# Shaping a minibinder against shikimate kinase

The surface we set out to examine lay across the glycine-rich phosphate-binding loop of a bacterial shikimate kinase and the helices on either side. It offered a 73-residue minibinder a central methionine, an aromatic patch and an aliphatic stretch, all bordered by charged side chains.

The target sequence: MKASGARRVLLVGFMGSGKSSVGRKLASQLGWRFEDVDEVITRESGMSVPEIFESSGEPFFRDEEHRRTQQALNQDGVVIATGGGWATVPARLDEVPNGTVTIWLSVSPEEVIRRVGDLKGIRPLLGCADPLEKARDLLEQRSDSYSRAEHKVDTDGFSVEDVSVRILEILQANNPRNGME

The starting binder: MIERIVEGFEIMGLEDEEGLKLLIIFLMFLDYVEKENLENPTFEEFKDFYYQYLPDAPEDIIEALYRLYKRLQ

This is the structural model for those sequences.
């Protein structure tokens, strides 16, 4: 039993931040399991996306998201990607079990705008600020919640491999004698 | 309102970069409906709006997004 090493990693962040792709790469590098909570719920529910919505699926999905995230947090040797909304519930990031390293994968509003600019025919319409302003406001709102994570890792302009290496460096700093053997 | 929209995208597993593009077009459609005073837009109107920006988007994804739109009305 390790008294001071990371035993699991929890990734939080807004849509488009790369939680699943980075988490999968990180888990492979650590020799750990990877769990994307929202993918598991969707796959194992036995319901199509329309069926989830039609069956009061939002409360069901949120309850399952929380339950499965908690189950994963009770395991060692796992990288957990949880849904973008999980961390917005007050206190959740503050109350993770000991041995959990929490990491916010951040994406800037500027990067969101840059990615949208690649859409066919949309650049002339980007002078219409209202939809992009609403998305920026939500991202800022969500960032207040995600900032409770122990570490922030910027993803703007970095590859999945760059981001995963940065996370590995964070994990080594938390256990300098060496959980990385 | 926008939080419920984003939650719908998260439930549908639309959390990657393509999901982000789909979200922005969704918000643009809401703005379009308001500016044009459209009452009860049809799926064809919604789909045609999406295809202006993402002509290769799978129709089943657009149909799911239309159901989200109707649920939020």
């Amino acid at each position: 039993m390790k008294a001071s090493g990371a035993r699991r990693v929890l990734l939080v962040g807004f849509m488009g931040s790369g939680k699943s792709s980075v988490g999968r790469k990180l888990a492979s590098q650590l020799g750990w399991r990877f769990e994307d909570v929202d993918e598991v719920i969707t796959r194992e529910s036995g319901m199509s996306v329309p069926e989830i919505f039609e069956s009061s699926g939002e409360p069901f999905f949120r309850d399952e998201e929380h339950r499965r995230t908690q189950q994963a947090l009770n395991q060692d040797g796992v990288v957990i990607a949880t849904g973008g909304g999980w961390a917005t519930v007050p206190a959740r990031l503050d109350e993770v079990p000991n041995g959990t390293v929490t990491i916010w994968l951040s994406v800037s509003p500027e990067e969101v705008i840059r990615r949208v600019g690649d859409l066919k025919g949309i650049r002339p319409l980007l002078g219409c600020a209202d939809p992009l302003e609403k998305a920026r406001d939500l991202l800022e709102q969500r960032s207040d919640s995600y900032s409770r994570a122990e570490h922030k890792v910027d993803t703007d302009g970095f590859s999945v491999e760059d981001v995963s290496v940065r996370i590995l460096e964070i994990l080594q700093a938390n256990n300098p004698r060496n959980g990385m053997e | 309102m926008i939080e419920r929209i984003v939650e719908g995208f998260e439930i549908m597993g639309l959390e990657d970069e393509e999901g982000l593009k789909l979200l922005i077009i969704f918000l643009m459609f809401l703005d379009y409906v308001e500016k044009e005073n459209l009452e009860n837009p049809t799926f064809e109107e919604f789909k045609d709006f999406y295809y202006q920006y993402l002509p290769d988007a799978p129709e089943d994804i657009i149909e799911a997004l239309y159901r989200l739109y109707k649920r939020l009305q």

At each step, a script mutated the working design, meaning the best binder so far. Every structure and every effect on binding came from computational prediction, and none was measured.

## Step 1: Positions 7 and 53

We began with E to F at position 7 and Y to K at position 53. Binder E7 had formed a salt bridge with target R62, while Y53 had rested on target G121, I122 and L125.

The pair was predicted to be neutral and was not kept. F7 lay against target E58, F61 and R62, but K53 only brushed the surface, so a gain may have offset a loss.

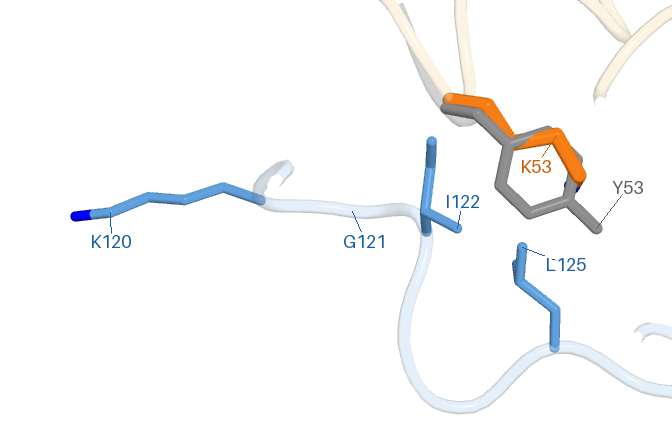
Y to K at position 53 near target K120, G121, I122 and L125, with the old side chain gray, the new one orange and target residues blue. Throughout, dashed lines are the polar contacts of just the one model drawn; a bond that most other predictions lack is treated as absent in the text.

## Step 2: Positions 14, 20 and 68

Next came L to V at position 14, L to E at position 20 and L to F at position 68. On the target, the first leucine had grazed M15, the second had covered M15 and V112, and the third had met F53.

Predicted affinity decreased, and the mutations were dropped. No reliable bound structure emerged. Putting a carboxylate into the nonpolar contact at position 20 was a plausible cause, though it was not isolated.

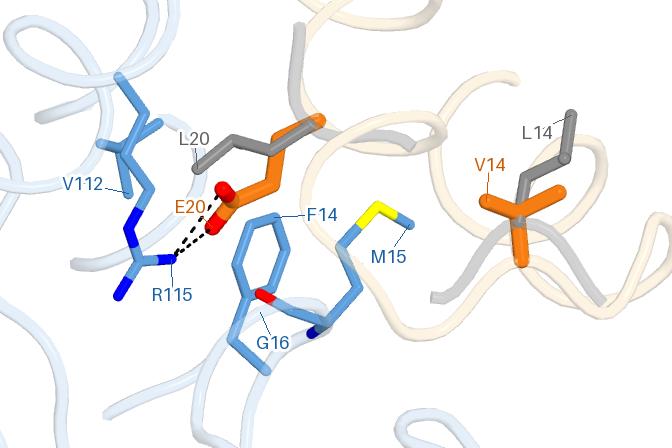
L to E at position 20 and L to V at position 14, with target F14, M15, G16, V112 and R115.

## Step 3: Positions 3, 17 and 21

This step combined E to K at position 3, E to V at position 17 and K to T at position 21. Binder E3 had paired with target R142, while E17 and K21 had leaned on target R115 and L119, respectively.

The modelled interaction held about level, leaving the working design unchanged. K3 moved to target Q141, V17 touched target R115 and L119, and T21 met target V116 and I122. A new salt bridge from binder D31 to target K134 may have compensated for the lost one.

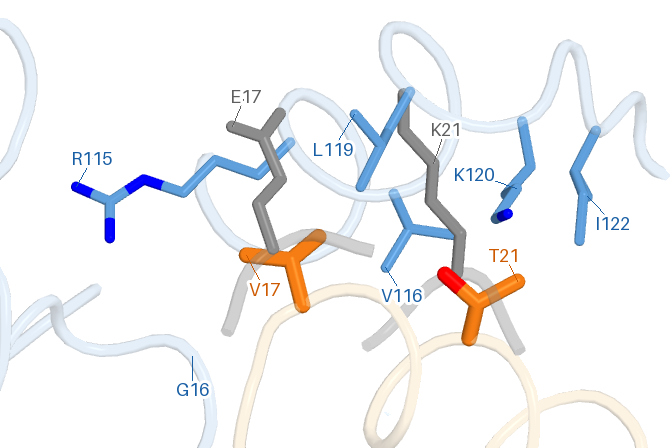
K to T at position 21 and E to V at position 17, beside target R115, V116, L119 and I122.

## Step 4: Positions 6 and 11

In the binder's first helix, the mutations were V to A at position 6 and I to A at position 11. V6 had touched target L138, and I11 had sat against target F53, E58 and F61.

Predicted affinity hardly moved, and neither was retained. A6 still reached target L138, and A11 still reached target F53 and F61, suggesting that a methyl group could suffice at these sites.

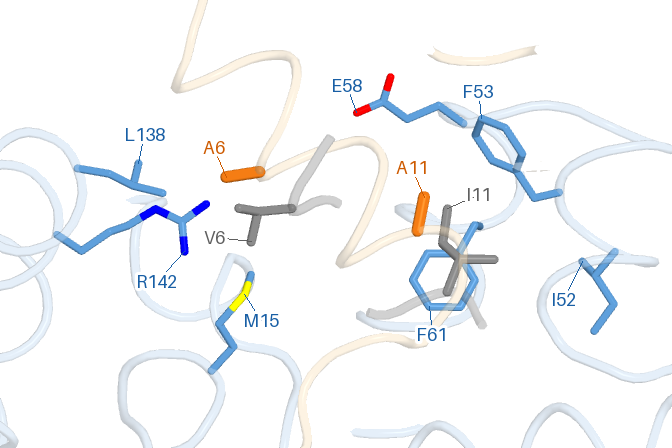
I to A at position 11 and V to A at position 6, with target F53, E58, F61 and L138.

## Step 5: Positions 8 and 31

Here we had G to H at position 8 and D to I at position 31. Binder G8 had just reached target F53, and D31 had sat near the similarly charged target D130.

This variant was expected to be a weaker binder and was set aside. Its placement on the target was uncertain. Any relief from charge repulsion may have been outweighed by crowding where histidine replaced glycine.

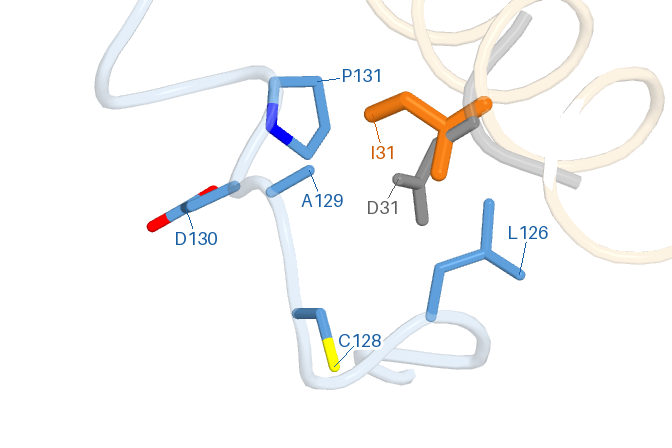
D to I at position 31, near target C128, A129, D130 and P131.

## Step 6: Positions 6, 12 and 24

V to A at position 6 returned, alongside M to Y at position 12 and I to T at position 24. The valine had contacted target L138, the methionine target V49 and F53, and the isoleucine target V116 and L132.

The combination was computed to be unfavorable and was discarded, with no dependable geometry to inspect. Since A6 had been tolerated in step 4, suspicion fell on the bulky tyrosine or on the smaller, polar threonine in a greasy patch.

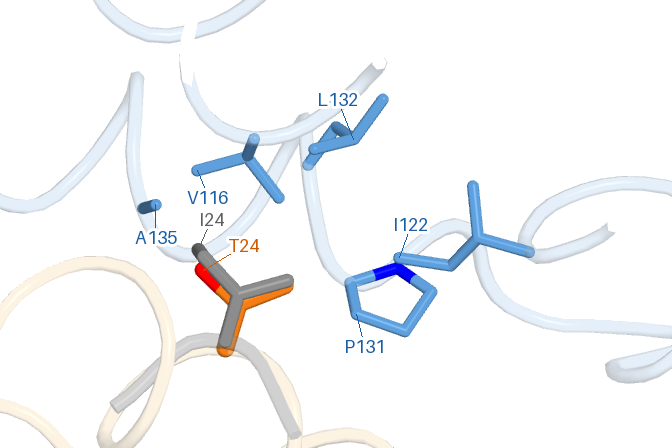
I to T at position 24, among target V116, I122, P131, L132 and A135.

## Step 7: Positions 23 and 54

The next pair was L to F at position 23 and L to K at position 54. Binder L23 had rested on target M15, and L54, in a loop, on target L119.

Predicted affinity increased, and both mutations entered the working design. F23 spanned target M15 and L138, while binder V6, F9 and E15 also gained contact with that methionine. K54 had no consistent partner. Fuller packing around target M15 seemed the likely reason, although the two mutations were never separated.

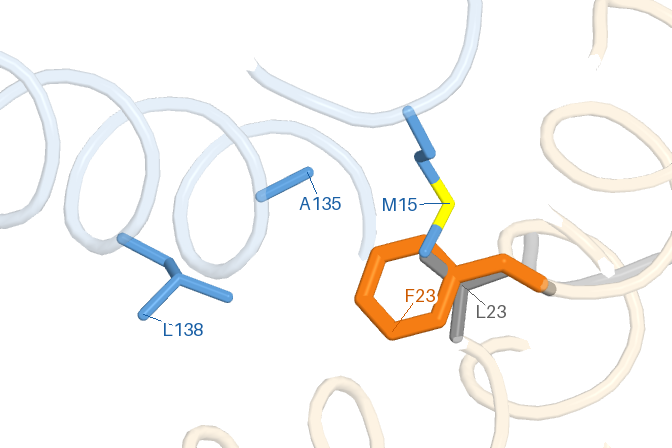
L to F at position 23, with target M15, A135 and L138.

## Step 8: Positions 3 and 52

Then came E to I at position 3 and Q to Y at position 52. Binder E3 had held its salt bridge to target R142, whereas Q52 had made no lasting contact.

The modelled interaction got weaker, so neither stayed. I3 touched target L138, and Y52 skimmed target K120. Binder M28 and Y53 lost their contacts with target P131 and I122, respectively. Losing the salt bridge may have contributed, but step 3 had tolerated that loss, so it was not a complete explanation.

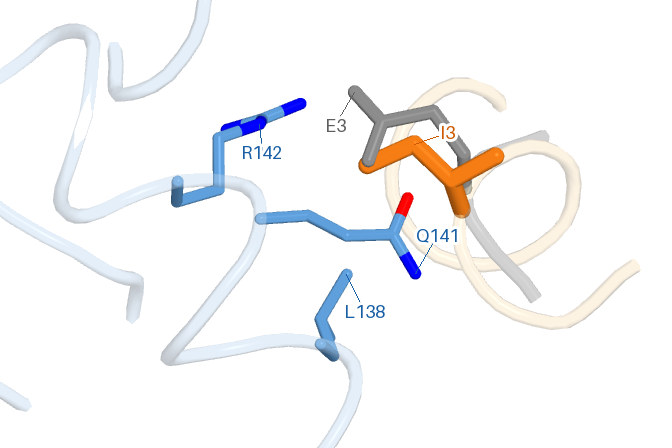
E to I at position 3, beside target L138, Q141 and R142.

## Step 9: Positions 17, 24 and 67

This step brought E to W at position 17, I to K at position 24 and R to H at position 67. Binder E17 had lain along target R115, I24 had nestled against target V116 and L132, and R67 had paired with target E54.

Predicted affinity decreased sharply, and the set was rejected. The complex could not be modelled with confidence. Burying lysine's charge was a likely cost, consistent with step 6, though both polar replacements of I24 came with other mutations.

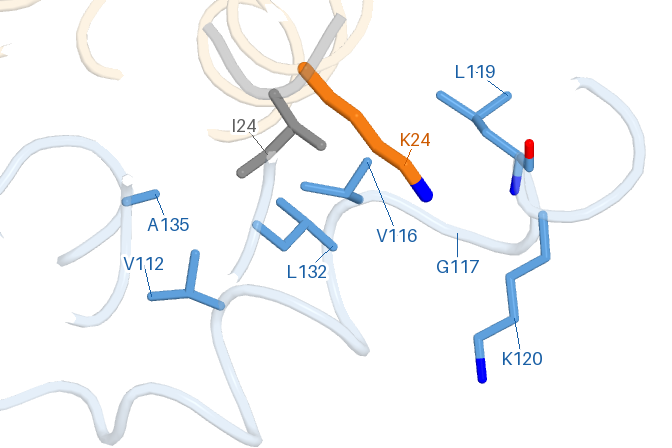
I to K at position 24, among target V112, V116, L119, L132 and A135.

## Step 10: Positions 6, 16 and 27

We then saw V to I at position 6, D to N at position 16 and L to V at position 27. Binder V6 had touched target F14, M15 and L138, D16 had grazed target G16, and L27 had covered target P131.

Together they were predicted to be deleterious and were left behind. I6 and N16 kept the same partners, but V27 shifted to target K134, and binder M28 lost target L125. Looser packing along the second helix may have outweighed a new salt bridge from binder K35 to target D130.

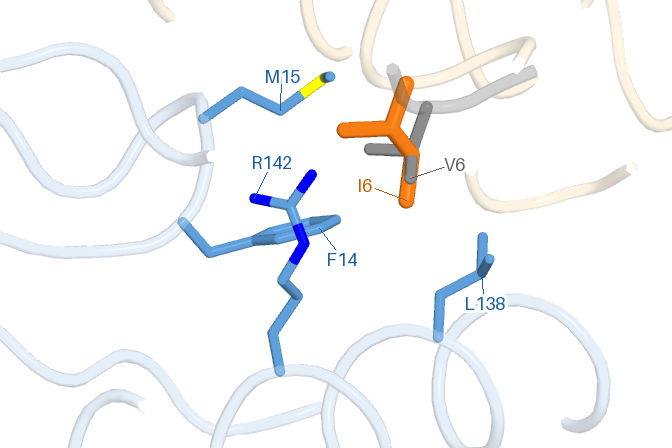
V to I at position 6, with target F14, M15, L138 and R142.

## Step 11: Positions 7 and 53

E to F at position 7 and Y to K at position 53 recurred on the updated working design. Here E7 had only brushed target R62 and R142, while Y53 had rested on target I122 and L125.

Again predicted affinity was about the same, and the pair was not adopted. F7 met target I52, E58, F61 and R62, and K53 made a main-chain hydrogen bond with target K120. Binder E10 lost contacts with target G84 and G85, perhaps cancelling any gain.

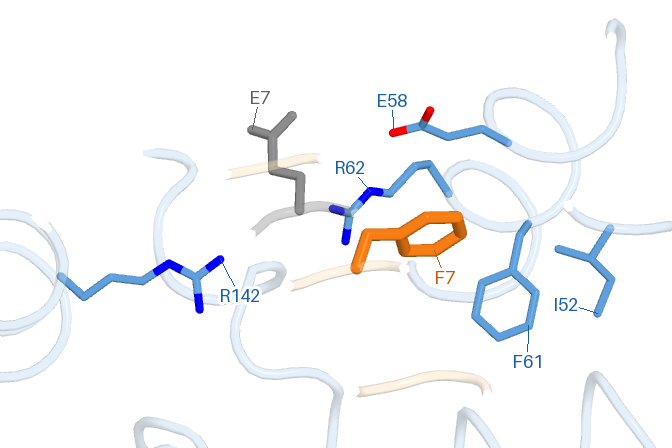
E to F at position 7, near target I52, E58, F61, R62 and R142.

## Step 12: Positions 2, 11 and 67

The mutations here were I to V at position 2, I to A at position 11 and R to E at position 67. Binder I2 had contacted target K134 and L138, I11 had met target F53, E58 and F61, and R67 had paired with target E54.

The computed effect was neutral, and the working design stood. V2 kept its partners, A11 kept the aromatic ones, and E67 disengaged. The salt bridge appeared dispensable, although a new hydrogen bond between binder E7 and target R62 may have helped.

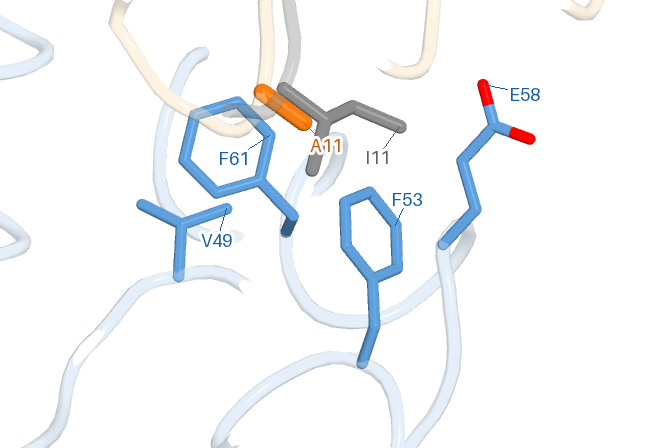
I to A at position 11, beside target V49, F53, E58 and F61.

## Step 13: Positions 10, 23 and 53

Next were E to W at position 10, F to W at position 23 and Y to T at position 53. Binder E10 had touched target G84, hydrogen-bonded to the backbone of target G85 and paired with target R142. F23 had spanned target M15 and L138, and Y53 had covered target I122 and L125.

A weaker binder was predicted, and nothing was kept. Yet W10 hydrogen-bonded to target D38 and E65, W23 added target F14 and A135, and T53 met target L119 and I122. Target R142 lost its salt bridges to binder E3 and E10, which may have cost more than the larger rings supplied.

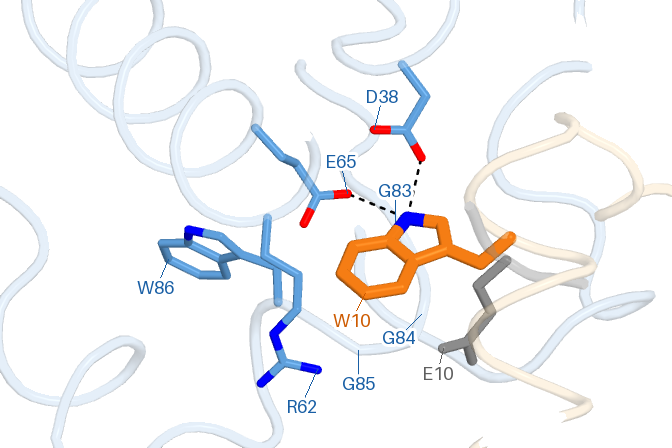
E to W at position 10, with target D38, R62, E65, G83, G84 and G85.

## Step 14: Positions 51 and 53

The binder's third helix received Y to H at position 51 and Y to Q at position 53. Y51 had lacked a regular partner, while Y53 had lain on target I122 and L125.

The modelled interaction was essentially unchanged, and neither mutation was carried forward. H51 stayed unengaged, and Q53 formed a backbone hydrogen bond with target K120. Such a bond needs no particular side chain, which may explain the tolerance.

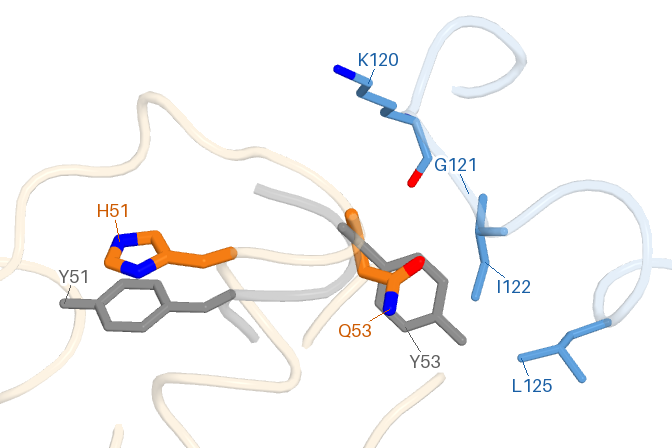
Y to Q at position 53 and Y to H at position 51, with target K120, G121, I122 and L125.

## Step 15: Positions 35 and 67

This step paired K to Q at position 35 with R to Y at position 67. Binder K35 had scarcely reached target C128, and R67 had formed its salt bridge with target E54.

These were predicted to be neutral and were not retained. Q35 made no stable contact, while Y67 settled on target P50. As in step 12, position 67 seemed not to need a positive charge.

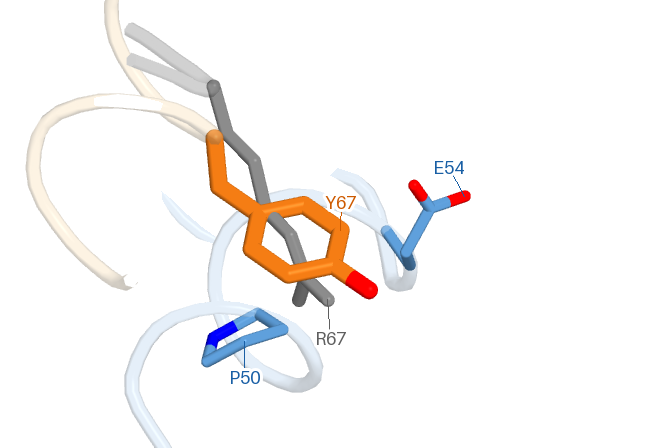
R to Y at position 67, beside target P50 and E54.

## Step 16: Positions 13 and 19

Then came G to N at position 13 and G to F at position 19. Binder G13, in a loop, had lightly touched target D38 and V49, and G19, in the second helix, had grazed target M15.

The pair was computed to be strongly unfavorable and was dropped. No trustworthy arrangement was available to explain why. Glycine permits unusual backbone angles and close approach, so the new side chains may have strained the loop or crowded the interface.

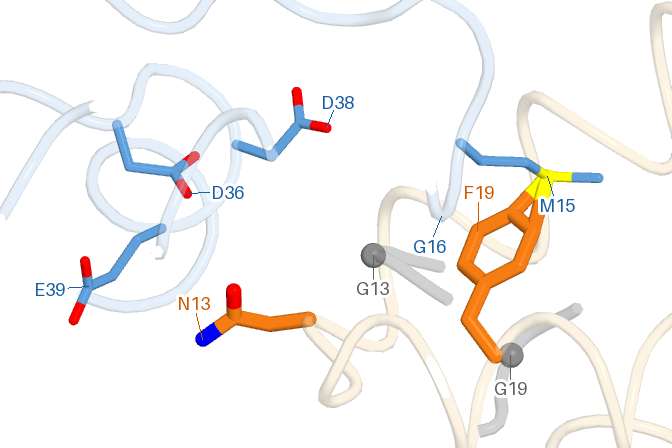
G to N at position 13 and G to F at position 19, near target M15, G16, D36, D38 and E39.

## Step 17: Positions 7, 11 and 71

E to F at position 7 and I to A at position 11 came with R to Y at position 71. Binder E7 had brushed target R62 and R142, I11 had met target F53, E58 and F61, and R71 had leaned on target F53.

The modelled interaction got much stronger, and all three joined the working design. F7 lay against target F53, E58, F61 and R62, and A11 against target V49 and F61. Y71 covered target F53, E54 and E58, hydrogen-bonding to the backbone of the last.

F7 and A11 had each appeared in neutral combinations, and Y71 was never tested alone. The gain could therefore have come from the tyrosine or from cooperation, with alanine leaving room for the rings to enclose the aromatic patch.

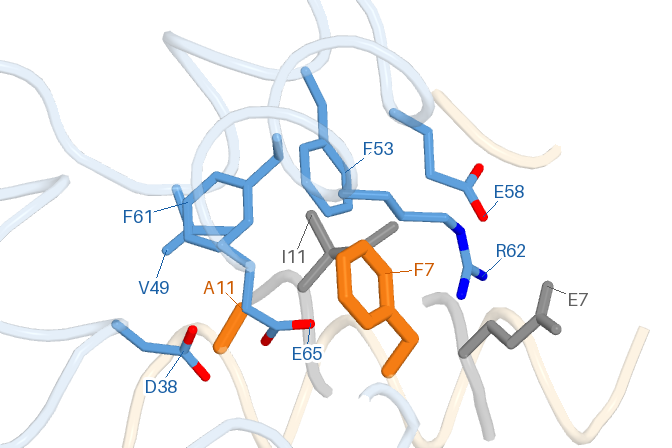
E to F at position 7 and I to A at position 11, among target V49, F53, E58, F61 and R62.

## Step 18: Positions 53 and 64

Here the mutations were Y to K at position 53 and A to E at position 64. Binder Y53 had by now formed a backbone hydrogen bond with target K120, and A64 had just reached target P50.

Predicted affinity stayed about level, and neither was adopted. K53 preserved the backbone bond, and E64 hydrogen-bonded to target S48. Binder E3 lost a salt bridge to target R62, possibly balancing that addition.

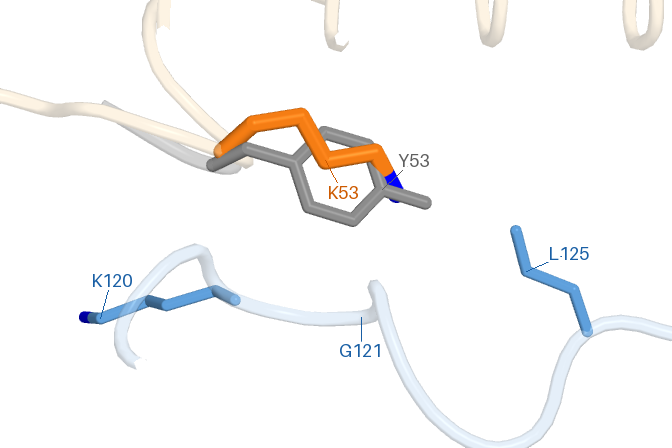
Y to K at position 53, near target K120, G121 and L125.

## The resulting design and what the predictions favored

The best design came from step 17 and was expected to be a far stronger binder than the start. It carried F23 and K54 from step 7, together with F7, A11 and Y71.

Its sequence: MIERIVFGFEAMGLEDEEGLKLFIIFLMFLDYVEKENLENPTFEEFKDFYYQYKPDAPEDIIEALYRLYKYLQ

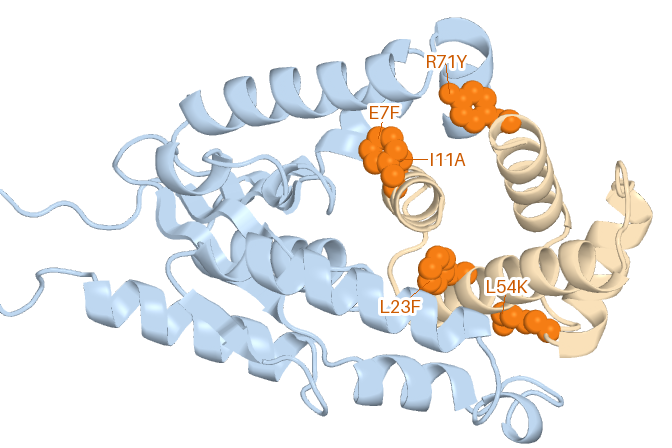
The whole final complex, with the target pale blue, the binder pale orange and side chains that differ from the start as orange spheres.

The predictions favored close nonpolar packing in three regions. Around target F53 and F61, they favored aromatic rings at binder positions 7 and 71, combined with a small residue at 11. Around target M15, they favored phenylalanine at binder position 23, supported by V6, F9 and L20. Along target V116, P131 and L132, they favored keeping binder I24 and L27. Among polar contacts, the best design retained binder E10 and E15, whose carboxylates paired with target R142 and K19. Binder positions 53 and 67 accepted varied chemistry.

The changes to avoid, inferred from mutations made in groups, were polar or charged residues at binder positions 20 and 24, larger residues in place of glycines 8, 13 and 19, and tryptophans at 10 and 23 together. In these predictions, added bulk was favored where it seemed to have room, and extra contacts alone did not ensure a gain.